The target is a pectinesterase inhibitor domain-containing protein from Orchidaceae, the orchid family; the sequence may be one domain of it.

Target sequence: MASLSNSFFLLHLLLHLSSSLSTTLIETTCKSTSYPDFCVAAISSTSPQTSSTADTRGLSSIFLSLALSNATNSSSYATSLAASSITEEPIRPLLRACSLKYAAAGDALSWALRELSAESYDNAFVHASAAAEYPIACRMLFFAQQRRKPAALYPPELGRMEEELRRLCTVAVEIISLLG

Starting binder sequence: MSEEVKESIEKLKENPTIENARELLKLVEKELEDMPDPEESIQIEADLYVIQGAARRQLEALKEQERKSKKKGGKN

Every structure and every binding outcome described here is computed; nothing has been measured in the laboratory.

## Step 1: E29D and Q43N

The first two substitutions are E to D at position 29 and Q to N at position 43. E29, on the binder's helix 2, has no lasting contact with the target. Q43, on helix 3, rests against the target's A97.

The pair ranks better than the starting design, so both substitutions are carried forward. D29 still touches nothing, and the shorter N43 only grazes A97 and L100. The binder's R57 also loses a hydrogen bond to the backbone of the target's S129. These contacts don't explain the gain.

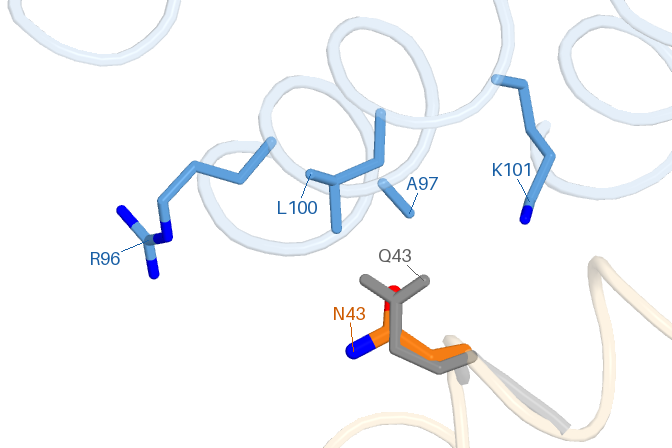
Q43N on the binder near target residues R96, A97, L100 and K101, with the old side chain in gray, the new one in orange and the target in blue. Throughout, dashed lines are the polar contacts of just the one model drawn; some don't hold up in repeat predictions, and the text doesn't count them.

## Step 2: Y49I and R57K

Both substitutions fall on helix 3: Y to I at position 49 and R to K at position 57. Y49 lies against A137, M140 and L141 of the target, while R57 packs against E133 and forms a salt bridge with it.

Together they rank far worse, and the current lead stays as it was. K57 keeps both the packing and the salt bridge. I49 still meets A137 and M140 but no longer reaches L141, so the loss of the large aromatic ring may be the costlier change.

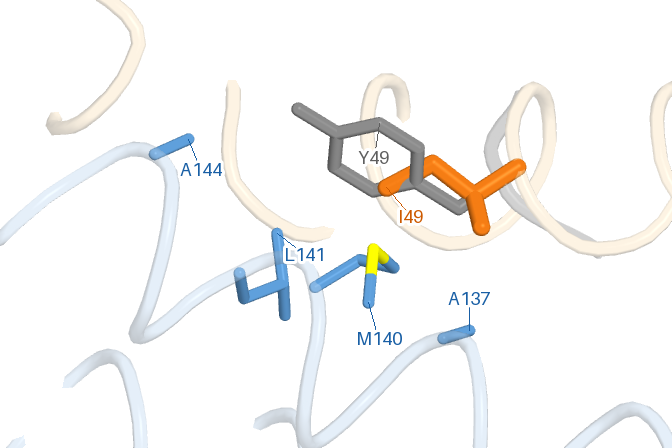
Y49I on the binder, shown with target residues A137, M140, L141 and A144.

## Step 3: Y49N and G53R

Position 49 changes again, this time from Y to N, along with G to R at position 53. Y49 has the same three target neighbors as before; G53, one helical turn along, makes only slight contact with E133.

This variant is also predicted to diminish binding by a large margin, and the lead is unchanged. The model gives no reliable placement for it, so there are no new contacts to read. One plausible reason is that small, polar N is a poor substitute for Y beside A137, M140 and L141, though G53R could share the blame.

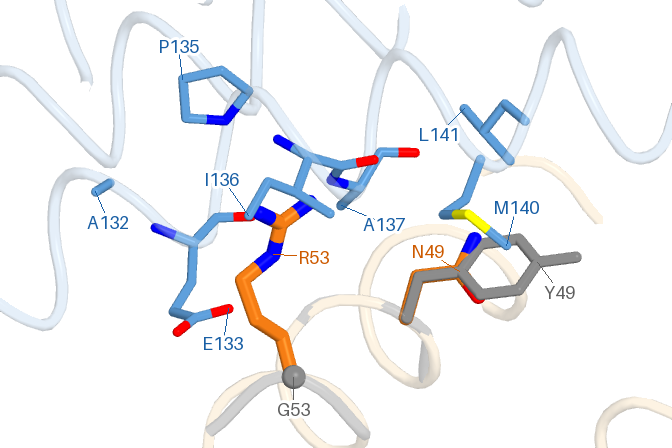
Y49N and G53R laid onto the earlier design's pose, with target residues including E133, A137, M140 and L141.

## Step 4: I42R and R57H

Here I becomes R at position 42 and R becomes H at position 57. I42, on helix 3, nestles against the target's P93, L94 and L141. R57 holds E133 through packing and a salt bridge.

Predicted binding is about the same, and neither substitution is kept. R42 touches only L94 and places its positive charge near the target's own positive R148, while H57 forms a hydrogen bond to E133. An unfavorable charge pairing might be expected to cost something, yet no clear penalty appears for the pair.

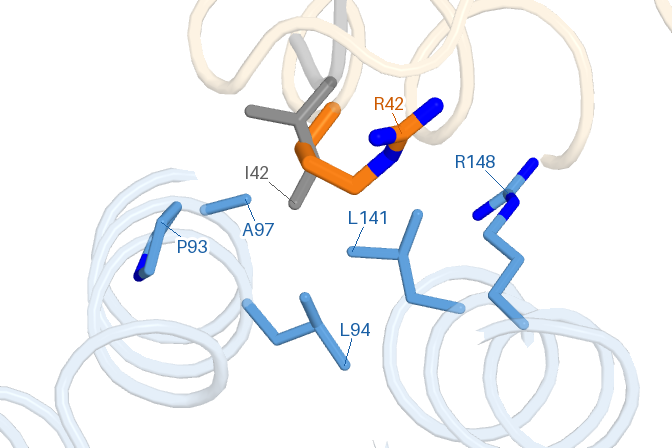
I42R on the binder, with target residues P93, L94, A97, L141 and R148.

## Step 5: I42V and V50W

The substitutions are I to V at position 42, a slightly smaller side chain, and V to W at position 50, a much larger one. I42 contacts P93, L94 and L141; V50, also on helix 3, contacts K101 and Y134.

The combination ranks worse, so the lead holds. V42 keeps all three of its neighbors. W50 stays on Y134 but trades K101 for E133. The bulk of W may fit poorly here, although the two effects can't be separated.

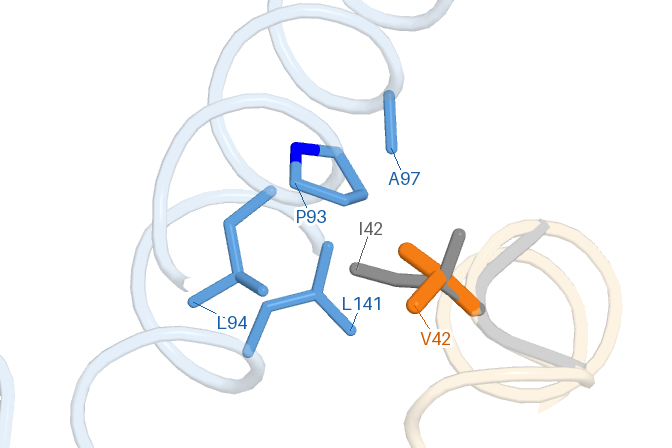
I42V on the binder, with target residues P93, L94, A97 and L141.

## Step 6: E45Y and R57E

At position 45, E changes to Y; at position 57, R changes to E. E45 packs against L141 and forms a salt bridge with R148, and R57 forms its own with E133. Both binder residues sit on helix 3.

Predicted binding drops sharply, and the lead is retained. Y45 manages a hydrogen bond to R148 but has no charge to pair with it. E57 now sets a negative charge close to the negative E133, which probably repels it. Either change could be responsible.

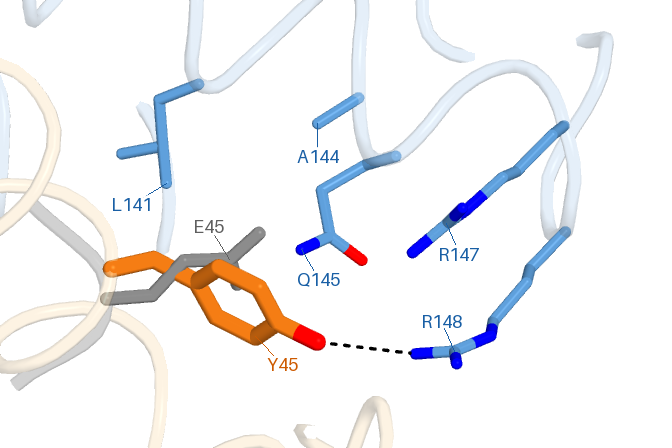
E45Y on the binder, with target residues including L141, Q145 and R148.

## Step 7: I42L and A54E

Next come I to L at position 42 and A to E at position 54. I42 has its usual neighbors, P93, L94 and L141. A54, farther along helix 3, makes only passing contact with E133.

The variant ranks worse and is set aside. L42 loses L141. E54 packs against A130 and E133, and V50 gains contact with E133 too. More contact brings no predicted benefit, perhaps because E54 puts one acidic group beside another.

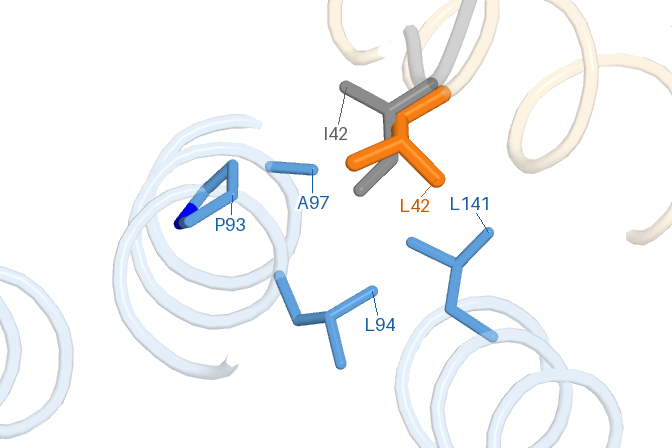
I42L on the binder, with target residues P93, L94, A97 and L141.

## Step 8: P38E and K70A

One substitution is in the loop before helix 3, P to E at position 38; the other is near the binder's end, K to A at position 70. P38 leans on the target's R148, while K70 touches nothing on the target.

The pair is predicted to boost binding, and both substitutions join the current lead. Neither E38 nor A70 settles into a lasting contact, so the contacts leave the improvement unexplained.

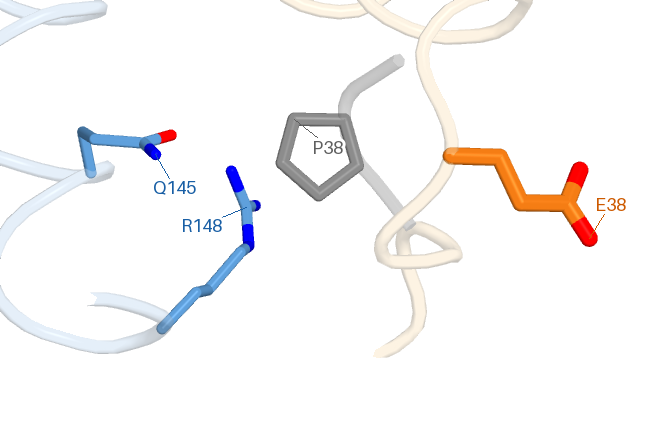
P38E on the binder, with target residues Q145 and R148.

## Step 9: D37N and I42F

D to N at position 37 removes a negative charge from the loop, and I to F at position 42 introduces an aromatic ring. D37 packs against R148; I42 touches P93, L94 and L141.

The result is level with the lead, which therefore stays. N37 still packs against R148, F42 keeps all three neighbors, and V50 picks up E133. With the contacts largely preserved, a neutral outcome is unsurprising.

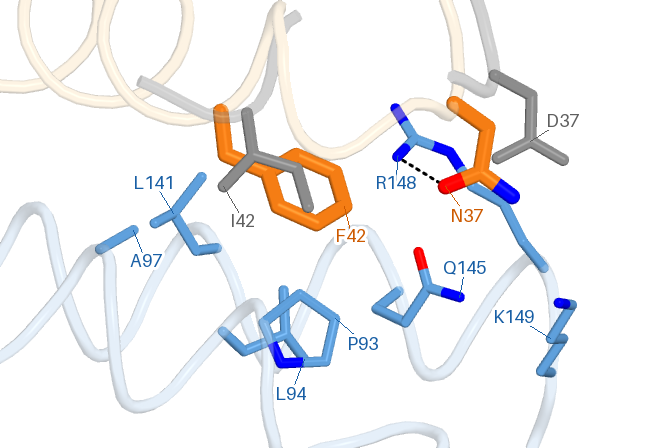
D37N and I42F on the binder, with target residues including P93, L94, L141 and R148.

## Step 10: E45N and Y49E

Two neighboring helix 3 positions change: E to N at 45 and Y to E at 49. E45 supplies the salt bridge to R148 and packs against L141. Y49 covers A137, M140 and L141.

This double substitution ranks far worse, leaving the lead in place. Again the model offers no trustworthy pose. N lacks the charge to pair with R148, and E puts a charge where the target is largely nonpolar; either or both may matter.

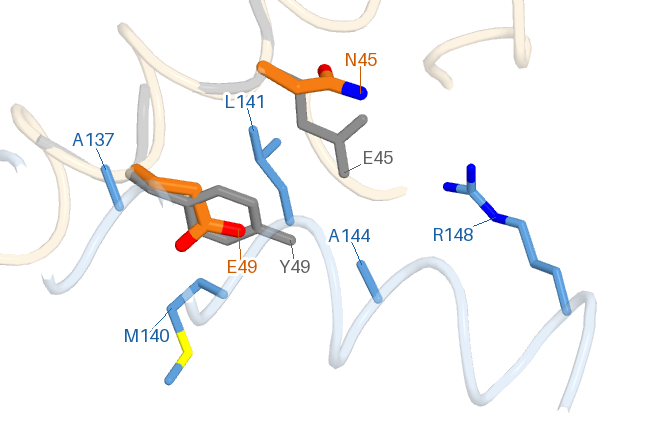
E45N and Y49E on the binder, with target residues A137, M140, L141, A144 and R148.

## Step 11: L32T and I42T

T replaces L at position 32 and I at position 42. L32, on helix 2, has no lasting target contact, whereas I42 meets P93, L94 and L141.

Predicted binding hardly moves, and the lead is kept. T42 gives up P93, and A46 loses L141. In exchange, D37 forms a salt bridge with K149, E45 a hydrogen bond to Q145, and Y49 reaches A144. These gains may offset the losses.

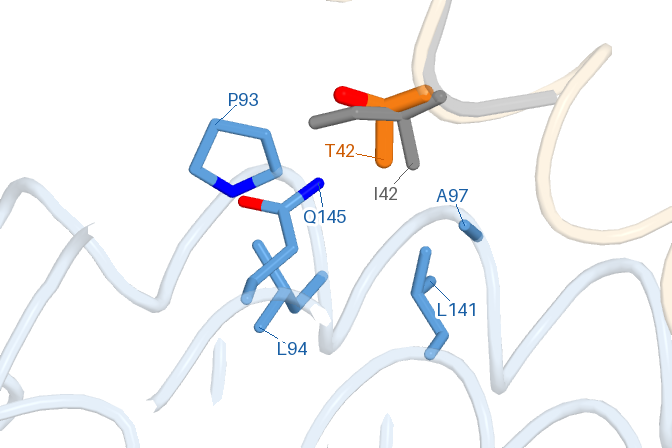
I42T on the binder, with target residues P93, L94, A97, L141 and Q145.

## Step 12: L32I and R57K

Position 32 goes from L to I, and position 57 from R to K, as in step 2 but now without a change at Y49. L32 is away from the target; R57 packs against E133 and forms a salt bridge with it.

The outcome is a near tie, so the lead doesn't change. K57 preserves both interactions, in keeping with its positive charge. This makes Y49I the likelier source of the heavy loss in step 2.

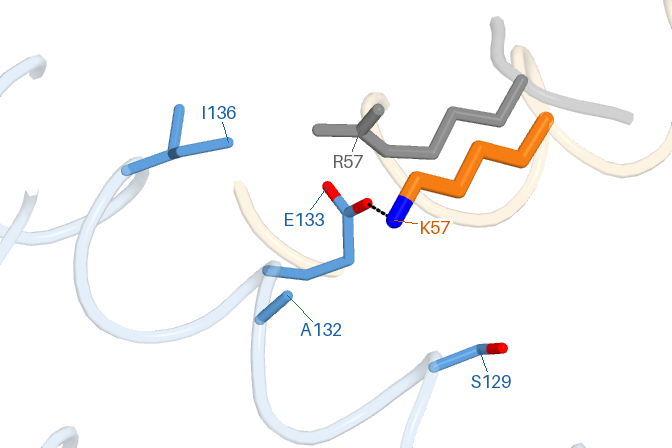
R57K on the binder, with target residues S129, A132, E133 and I136.

## Step 13: I44V and A54L

The substitutions are I to V at position 44 and A to L at position 54, both on helix 3. I44 has no lasting contact with the target, and A54 makes only a slight one with E133.

The variant ranks better, and both substitutions are carried forward. V44 remains out of contact, while L54 packs against A130 and E133. The added nonpolar contact with A130 may help, but I44V hasn't been tested separately.

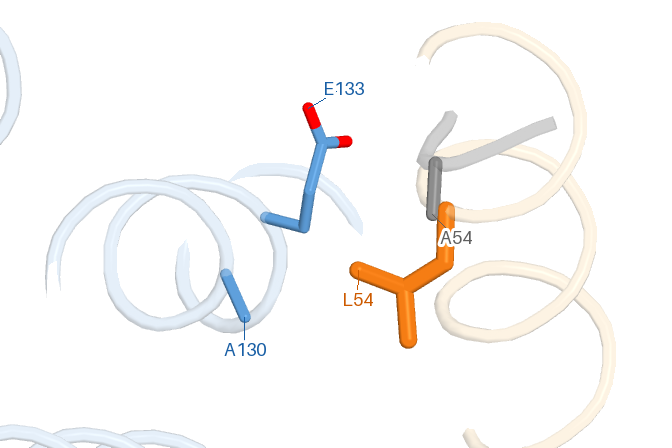
A54L on the binder, with target residues A130 and E133.

## Step 14: E39L and R57H

E becomes L at position 39, and R becomes H at position 57. E39, at the start of helix 3, packs against P93 and forms a salt bridge with R96. R57 does the equivalent with E133.

Together they are predicted to diminish binding, and the lead survives. L39 keeps P93 but can't pair with R96's charge. H57 still packs against E133 and hydrogen-bonds to it. Losing the E39 salt bridge is a reasonable suspect, since R57H came without a clear penalty in step 4.

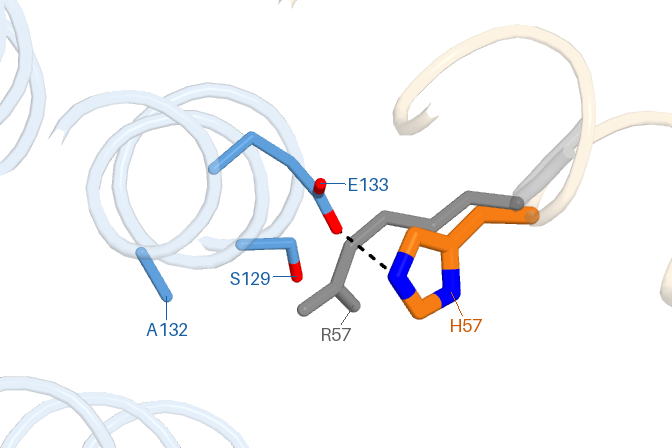
R57H on the binder, with target residues S129, A132 and E133.

## Step 15: E19K and E60V

E to K at position 19 reverses a charge on helix 2, and E to V at position 60 removes one from helix 3. Neither original residue has a lasting contact with the target.

The variant ranks about even with the lead and isn't adopted. K19 and V60 are also out of contact, which fits the lack of a clear effect.

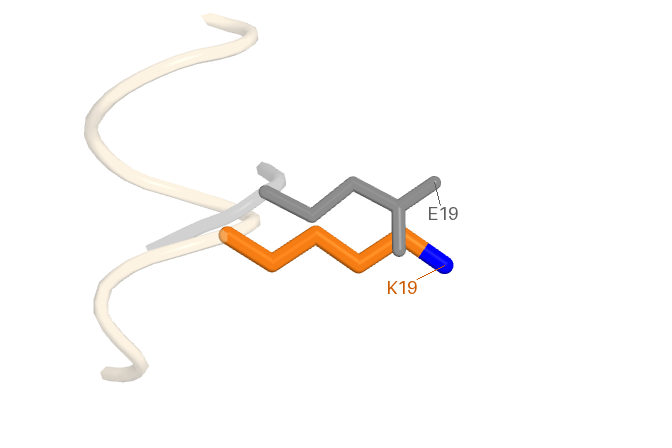
E19K on the binder, with no target residue close enough to be drawn.

## Step 16: N43K and V50A

The substitutions are N to K at position 43 and V to A at position 50. N43 only skims A97 and L100; V50 packs against K101 and Y134.

Predicted binding is about the same, so the lead stands. K43 packs against L100, but the smaller A50 keeps only Y134. Elsewhere, E45 gains a hydrogen bond to Q145 and Y49 gains A144, while A46 loses L141 and R57 loses its packing against E133. The mixed changes may roughly cancel.

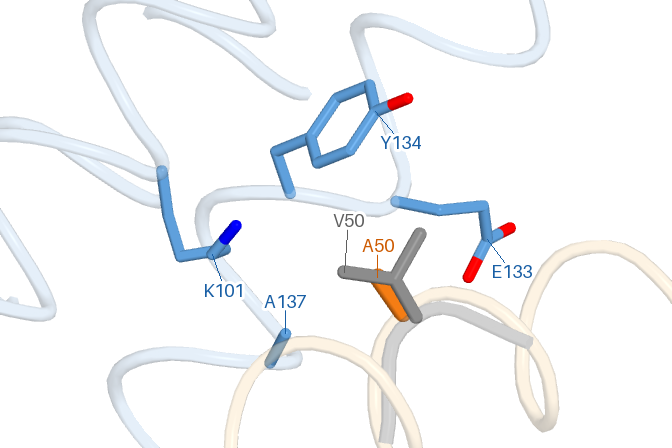
V50A on the binder, with target residues K101, E133, Y134 and A137.

## The final design

The best design overall is the lead from step 13. It carries E29D, Q43N, P38E, K70A, I44V and A54L, and it ranks far better than the starting design.

Final binder sequence: MSEEVKESIEKLKENPTIENARELLKLVDKELEDMPDEEESINVEADLYVIQGLARRQLEALKEQERKSAKKGGKN

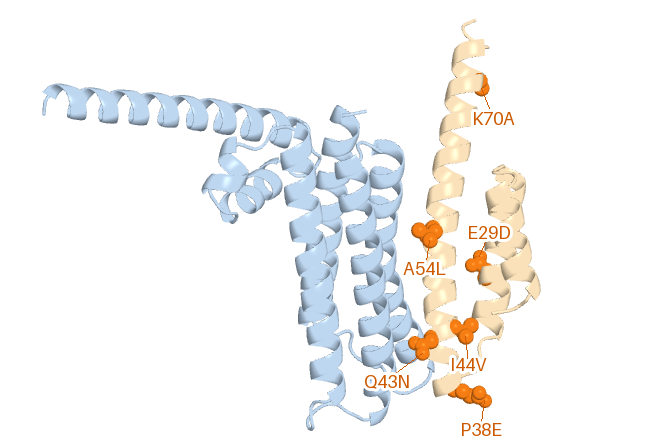
The whole final complex, with the target in pale blue, the binder in pale orange and the side chains that differ from the start as orange spheres.

## What this target wants from a binder

The predictions favor a helix that combines a nonpolar face with well-placed charges. Y49 is its clearest anchor: I, N and E there all came with large predicted losses, so a large aromatic side chain looks best beside A137, M140 and L141. Position 42 is more forgiving. I is retained, but R, F and T each came in variants that roughly tied.

Charge should complement the target. Acidic residues suit positions 39, 45 and 47, facing R96, R148 and K101, though D47 was never varied and the evidence at 39 and 45 comes from paired substitutions. Position 57 favors a positive charge opposite E133: K appears to work as well as R, H is less certain, and E is best avoided.

At position 54, L appears in an improved variant and E in a weaker one, which hints at a nonpolar preference. At position 50, a modest nonpolar side chain such as V or A seems safer than W. Finally, the gains in steps 1 and 8 have no clear explanation in the contacts, so those substitutions are worth keeping in this design but not worth turning into rules.